# An Aromatic Helical Face with Acidic Margins: Substitutions in a Nanobody Against a DUF6869 Domain

The surface considered here poses a mixed chemical problem. The target, a DUF6869 domain-containing protein from Iodobacter, presents helices on which tryptophan and phenylalanine side chains form a greasy patch, while aspartate and glutamate residues line its margins. The patch offers burial to apolar groups, and the acids offer charge pairing to basic ones. A binder covering both must place each kind of side chain where it belongs.

The binder was a nanobody, a single antibody domain that contacts its target mainly through three loops, CDR1 to CDR3. Substitutions were tried in turn, each on the best design so far, here called the template. Structures and binding outcomes alike were computed, not measured: each verdict reflects how a structure prediction model rated the modelled interface. Residues are numbered sequentially along each chain, not by an antibody scheme.

Target sequence: MNQPPVISPELISAWIKIQHAGAESEIADQLWWAWEEVFFFSQKNPEHTFAFILATLREDSSNKIMANLSAGPLEDLIENFGESMIEKIEQEAKTNPLFASLLGGVWQGSTPDEIWSRVTAAWDRRGWDGLPDE

Starting nanobody, the first template: QVQLQESGGGLVQPGGSLRLSCAASGSVSNIDLMGWYRQAPGKQREPVAISASPKKIMYAEPVKGRFTISRDNAQNKVYLQMNSLKPEDTAVYYCWLRLRPPHLKSWGQGTQVTVSS

Backbone model:
Amino acid sequence: MNQPPVISPELISAWIKIQHAGAESEIADQLWWAWEEVFFFSQKNPEHTFAFILATLREDSSNKIMANLSAGPLEDLIENFGESMIEKIEQEAKTNPLFASLLGGVWQGSTPDEIWSRVTAAWDRRGWDGLPDE
Amino acid sequence: QVQLQESGGGLVQPGGSLRLSCAASGSVSNIDLMGWYRQAPGKQREPVAISASPKKIMYAEPVKGRFTISRDNAQNKVYLQMNSLKPEDTAVYYCWLRLRPPHLKSWGQGTQVTVSS
């Protein structure tokens, strides 16, 4: 629970390649294991998901990665695990301007209003005009 | 808006089979993920079978080899063929999809599957 997770550089690179190439691409077919791994831990393991998001953001902060991280794993993290993760999210947003910007692409979905108000207080939505075209 | 309607649940004996069906209506042209979750009594809802494309299908470990997801794109339907059913498969099964664009996640109301004597 409190141990920092180790996120494989191979996983990060593979996931990034899928996002740039598109889910229906041959690259996505070849790298399916990365999609599966990220999807599953985003549903069950908030610490892994948070570590993945930060490591991926350090590797690639292009518009497509920002859009897909925010509307994918980060949104799932907040929606599924917001109560346990909101303080870490707030602290990261205070010290990492790129993460504060990433947060601006998250949609509320089923996130409870009290958690959502804290997300919106922490984000930086300058530069967001909505989600990029995929 | 997207609306999802499940059907095909019911009571079945261990070792039996069921086929769940889900009809999607509304603006469904840009589905990037589609599939099935389940929720057993007292447990969190969990993914069962998720399709990112016809060839990129993921199954939860307890159902691998027993369950098969498939699509009928002409009718906007997705199916879950459930074979060799076990009592631990008892749950409410939910159809689920994600669109991009627009950014939208949608859930069905669920269909009960009960595997018992």

## 1. p.Leu33Ala

Next to the template, the p.Leu33Ala variant was predicted to bind the target far worse. Leu33, in CDR1, had lain against Trp35 and Phe39 of the target's aromatic patch. With alanine there, the model could no longer place the binder with assurance, so no replacement contacts can be described. Alanine is apolar but much smaller, and the lost bulk probably left the aromatic rings poorly covered. The template stayed as it was.

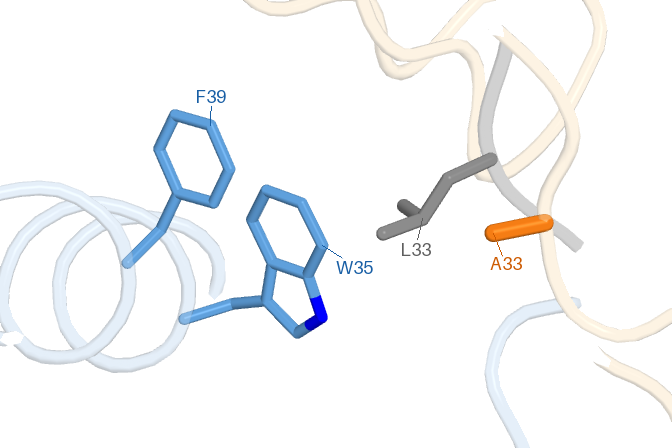
Close-up of p.Leu33Ala, with the old side chain in gray, the new one in orange and target residues Trp35 and Phe39 in blue. Here and below, any dashes link polar atoms that lie close in one sampled model; the discussion ignores those that don't recur across predictions.

## 2. p.Lys56Phe + p.Met58Arg

With p.Lys56Phe + p.Met58Arg, the predicted affinity of the binder for the target fell steeply. Both positions belong to CDR2. Lys56 had formed a salt bridge with target Asp29, hydrogen-bonded to the backbone of Ala23 and rested on Ala28, Asp29 and Trp32. Met58 had sat among Trp32, Trp35, Glu36, Phe39 and Phe40. No reliable placement emerged for the double variant. The pair removed a positive charge beside an acid and put another among aromatic rings, a plausible cause of the loss, though the two effects cannot be separated here. The template was kept.

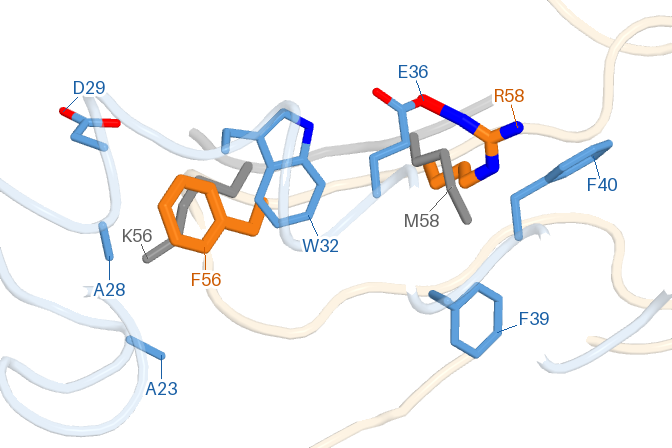
Close-up of p.Lys56Phe + p.Met58Arg, with target residues including Asp29, Trp32, Glu36 and Phe39.

## 3. p.His103Val

Against the template, p.His103Val was predicted to leave the binder a poorer one. His103, in CDR3, had hydrogen-bonded to target Glu75 and lain against Glu75 and Trp107. Valine touched Ala71 instead, and at a distance from the change, Leu33 lost its contact with Phe39. The likeliest reason is polarity: valine's side chain cannot hydrogen-bond to an acid. The candidate was not carried forward.

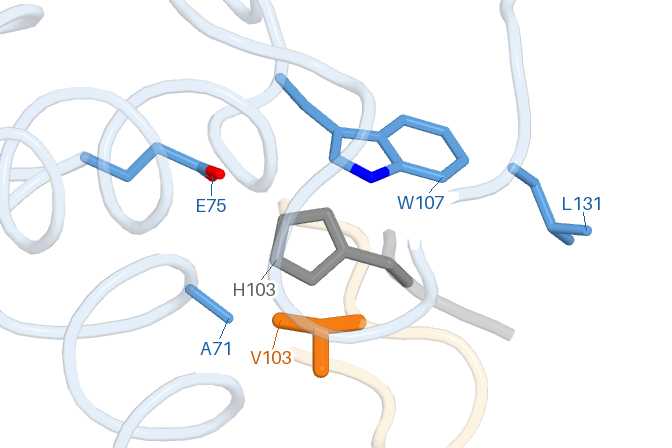
Close-up of p.His103Val, with target residues Ala71, Glu75 and Trp107 among those drawn.

## 4. p.Ile57Leu

The p.Ile57Leu variant's grip on the target was predicted to be tighter than before. Ile57, in CDR2, had made only a marginal contact with target Trp32. In the new model, the backbone of Leu57 hydrogen-bonded to Trp32, and the backbone of the binder's Tyr59 did the same to Glu36. Arg100 gave up its packing against Ala71. Because isoleucine and leucine are so alike in size and polarity, the gain may have come through the loop's backbone and not through side-chain chemistry. Leu57 entered the template.

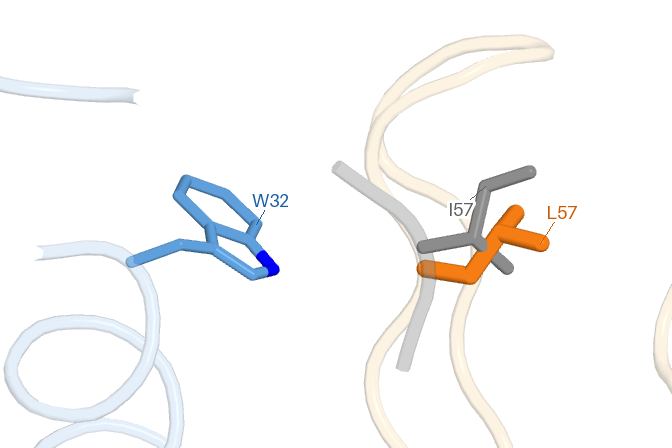
Close-up of p.Ile57Leu beside target residue Trp32.

## 5. p.Met58Ala

Next to the template, now carrying Leu57, the p.Met58Ala variant was predicted to bind the target better. Met58 had reached across Trp32, Trp35, Glu36, Phe39 and Phe40. Alanine kept its touch on Trp35, Glu36 and Phe40 but let go of the other two, and the binder's Glu46 lost a salt bridge with target Lys44. Contacts that shrink do not explain an improvement; possibly a smaller apolar group was simply less crowded among the rings. Ala58 joined Leu57 in the template.

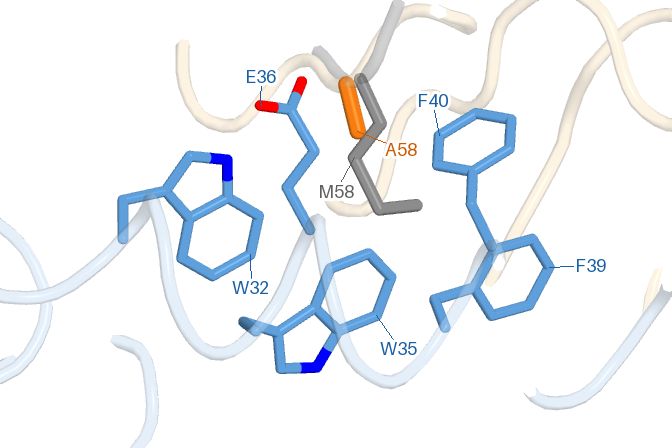
Close-up of p.Met58Ala, with target residues Trp32, Trp35, Glu36, Phe39 and Phe40.

## 6. p.Lys55Arg + p.Lys105Asn

With p.Lys55Arg + p.Lys105Asn, the predicted affinity of the binder for the target stayed about where it was. Lys55, in CDR2, had made no lasting contact, whereas Arg55 formed salt bridges with target Glu24 and Asp29. In CDR3, Lys105 had paired with Asp76 and Glu79; Asn105 kept only a hydrogen bond to Glu79. The binder's Arg98 took up a salt bridge with Asp76, while Ala58 lost Phe40. Charge pairs gained and lost may have roughly cancelled, but the separate contributions are unknown. Neither substitution was adopted.

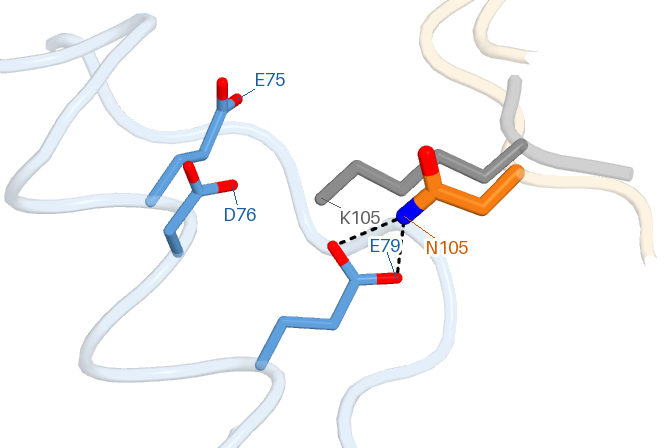
Close-up of p.Lys105Asn, with target residues Glu75, Asp76 and Glu79.

## 7. p.His103Arg

Against the template, p.His103Arg was predicted to leave the binder much as it had been. His103 now lay against target Ala71 and Trp107 and hydrogen-bonded to Glu75. Arginine preserved that packing, turned the link to Glu75 into a salt bridge and added a hydrogen bond to the backbone of Gly105. The Glu46 salt bridge with Lys44 also returned. Arginine's positive charge suits an acidic neighbor, yet the contacts do not show why these additions brought no predicted gain. His103 remained in the template.

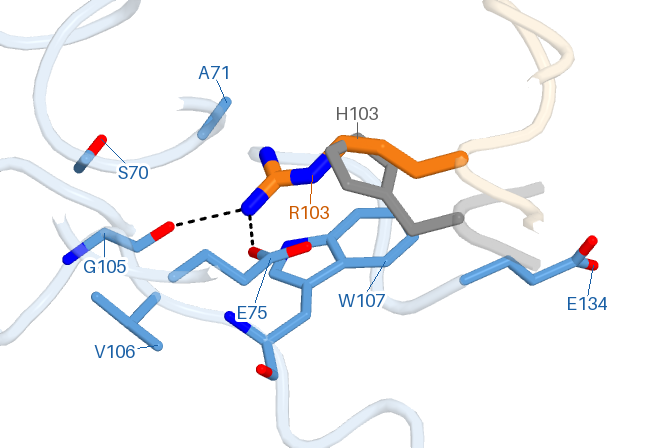
Close-up of p.His103Arg, with target residues including Ala71, Glu75, Gly105 and Trp107.

## 8. p.Ala58Lys

The p.Ala58Lys variant's grip on the target was predicted to be far looser than before. Ala58, introduced earlier, had nestled against target Trp35, Glu36 and Phe40. The model found no dependable placement with lysine there. Despite the nearby glutamate, a long charged side chain was probably ill suited to a site bordered by aromatic rings. The template kept Ala58.

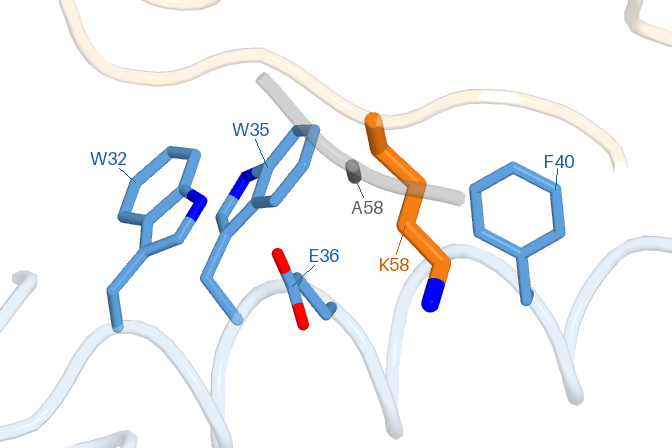
Close-up of p.Ala58Lys, with target residues Trp32, Trp35, Glu36 and Phe40.

## 9. p.Trp96Leu

Next to the template, the p.Trp96Leu variant was predicted to bind the target worse. Trp96, in CDR3, had stacked its bulk against target Phe39; Leu96 made no lasting contact. The salt bridge between Glu46 and Lys44 reappeared but evidently did not compensate. Leucine is apolar too, so the loss probably reflects its smaller size and lack of an aromatic ring. Trp96 was retained.

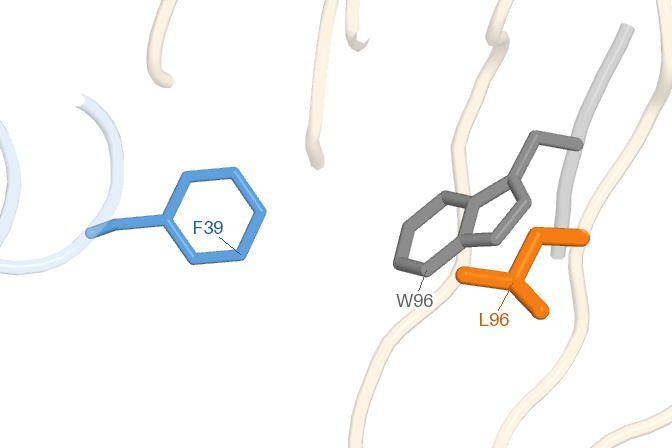
Close-up of p.Trp96Leu beside target residue Phe39.

## 10. p.Lys56His

With p.Lys56His, the predicted affinity of the binder for the target was essentially unchanged. Lys56 had held a salt bridge with target Asp29 and rested on Trp32. His56 hydrogen-bonded to Asp29 and to the backbone of Ala23, and lay against Ala28, Asp29 and Trp32. Elsewhere, Lys105 gained a salt bridge with Glu75 and Pro47 lost its contact with Lys44. Histidine is both polar and aromatic, which may be why it could stand in for lysine between an acid and a tryptophan. Lys56 stayed.

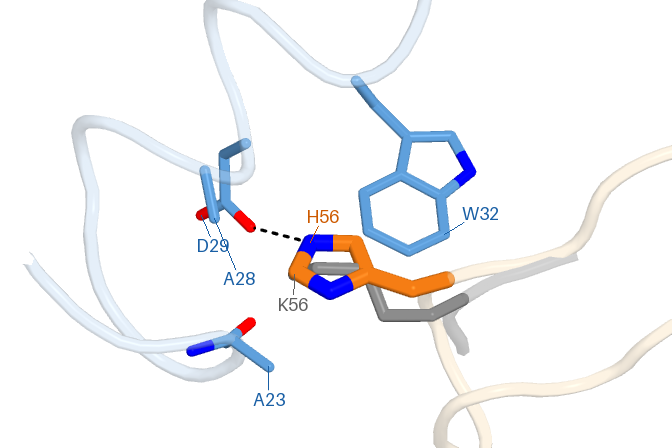
Close-up of p.Lys56His, with target residues Ala23, Ala28, Asp29 and Trp32.

## 11. p.Arg100Ser

Against the template, p.Arg100Ser was predicted to leave the binder a poorer one. Arg100, in CDR3, had hydrogen-bonded to the backbone of target Ala71 and packed against that residue. Ser100 kept no lasting contact. Serine is polar but short, and it probably could not span the same gap. Arg100 was retained.

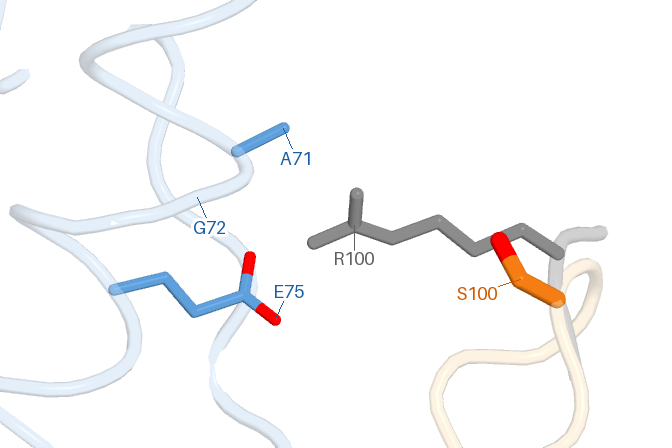
Close-up of p.Arg100Ser, with target residues Ala71, Gly72 and Glu75.

## 12. p.Lys55Arg + p.Lys56His

The p.Lys55Arg + p.Lys56His variant's grip on the target was predicted to be about as tight as before. Arg55 gained salt bridges with target Glu24 and Asp29 and a hydrogen bond to the backbone of Glu24. His56 replaced lysine's salt bridge to Asp29 with a hydrogen bond, added another to the backbone of Ala23 and still touched Trp32. Meanwhile, His103 lost its hydrogen bond to Glu75. The extra charge pairing at the target's acidic edge may have been offset by that loss. The template did not change.

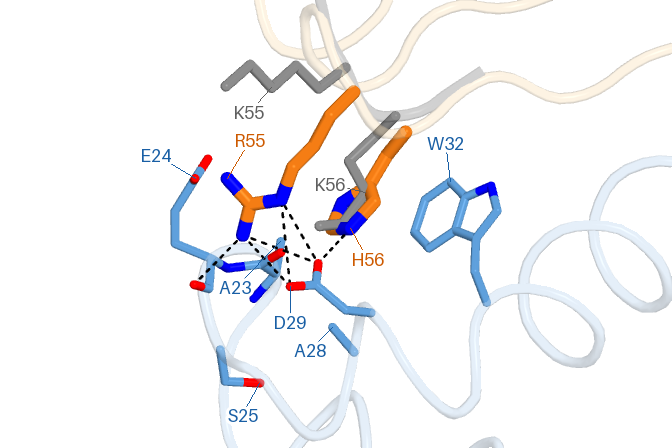
Close-up of p.Lys55Arg + p.Lys56His, with target residues including Ala23, Glu24, Asp29 and Trp32.

## 13. p.Tyr59Pro

Next to the template, the p.Tyr59Pro variant was predicted to bind the target worse. The backbone of Tyr59, in CDR2, had hydrogen-bonded to target Glu36. Pro59 lost that bond and only grazed Phe40, while the binder's Lys64 gave up its salt bridge with Glu36. Proline's ring limits backbone hydrogen bonding, which probably accounts for part of the loss. Tyr59 was kept.

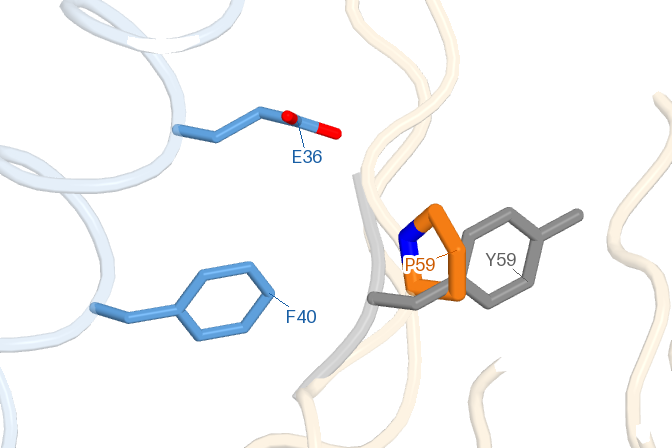
Close-up of p.Tyr59Pro, with target residues Glu36 and Phe40.

## 14. p.Ile50Asn

With p.Ile50Asn, the predicted affinity of the binder for the target dropped sharply. Ile50, in CDR2, had lain against target Phe39. The asparagine variant could not be modelled in any trustworthy position on the target. A polar amide facing an aromatic ring probably forfeited the apolar contact that isoleucine had supplied. Ile50 stayed in the template.

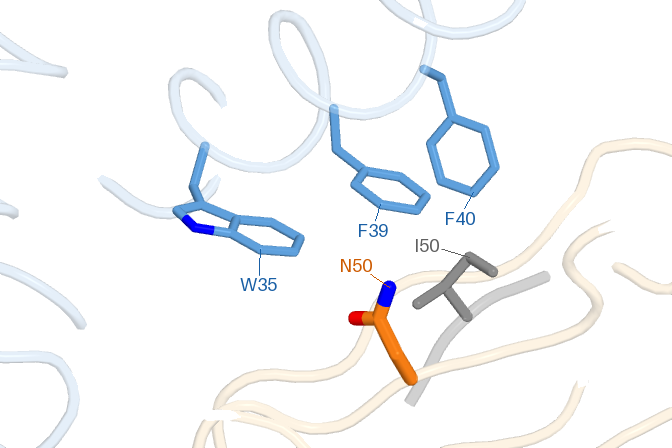
Close-up of p.Ile50Asn, with target residues Trp35, Phe39 and Phe40.

## 15. p.His103Arg + p.Lys105Asn

Against the template, p.His103Arg + p.Lys105Asn was predicted to leave the binder a better one. Arg103 formed salt bridges with target Glu75, Asp76 and Glu79 and lay against Glu75, Glu79 and Gly109. Asn105 exchanged lysine's salt bridges with Asp76 and Glu79 for a hydrogen bond to Glu79. Arg98 gained a salt bridge with Asp76, and both Arg100 and Pro101 came to rest on Trp107. There were losses too: Pro47 from Lys44, Trp96 from Phe39, and Arg100 from the backbone of Ala71.

Arg103 alone had brought no predicted change, and Asn105 had been tried only alongside Arg55. The gain therefore belongs to the pair, perhaps because arginine could engage the acids more fully once lysine was gone. Both substitutions entered the template.

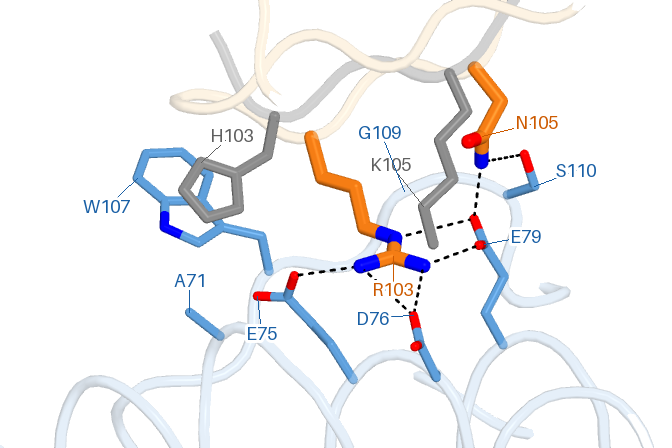
Close-up of p.His103Arg + p.Lys105Asn, with target residues including Glu75, Asp76, Glu79, Trp107 and Gly109.

## The resulting design

This last candidate was the best overall, with predicted binding far better than that of the starting nanobody. It differed by p.Ile57Leu + p.Met58Ala + p.His103Arg + p.Lys105Asn, and its modelled interface was confident.

Best design: QVQLQESGGGLVQPGGSLRLSCAASGSVSNIDLMGWYRQAPGKQREPVAISASPKKLAYAEPVKGRFTISRDNAQNKVYLQMNSLKPEDTAVYYCWLRLRPPRLNSWGQGTQVTVSS

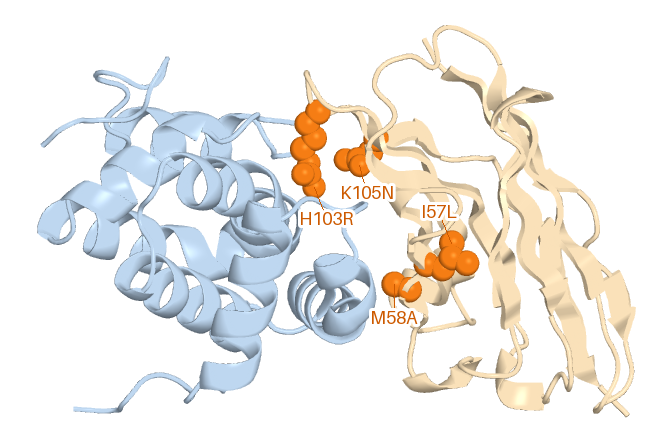
The whole complex, with the target in pale blue, the binder in pale orange and the side chains that differ from the start as orange spheres.

## What this target wants from a binder

At the aromatic patch, the predictions favor fitted apolar groups. Leu33 and Ile50 appear to carry much of the interface: shrinking the first or making the second polar was very costly. Position 58 favored a small apolar residue. Alanine outdid methionine, lysine was strongly disfavored, and arginine fared badly in a pair that leaves its own share uncertain. Leu57 was preferred to isoleucine, and a residue other than proline at 59 seems wise. Trp96 was better than leucine when tested, although its contact with Phe39 was absent from the best model.

At the acidic margins, the predictions favor basic or hydrogen-bonding side chains. Lysine and histidine served about equally at 56, and arginine at 55 added contacts without a predicted benefit. Arg100 was preferred to serine. At 103, valine was unfavorable and arginine matched histidine, proving better only together with Asn105; asparagine's own effect remains untested. The broader lesson is to keep charge at the acidic edge and out of the aromatic center, and not to assume that more contacts mean tighter predicted binding.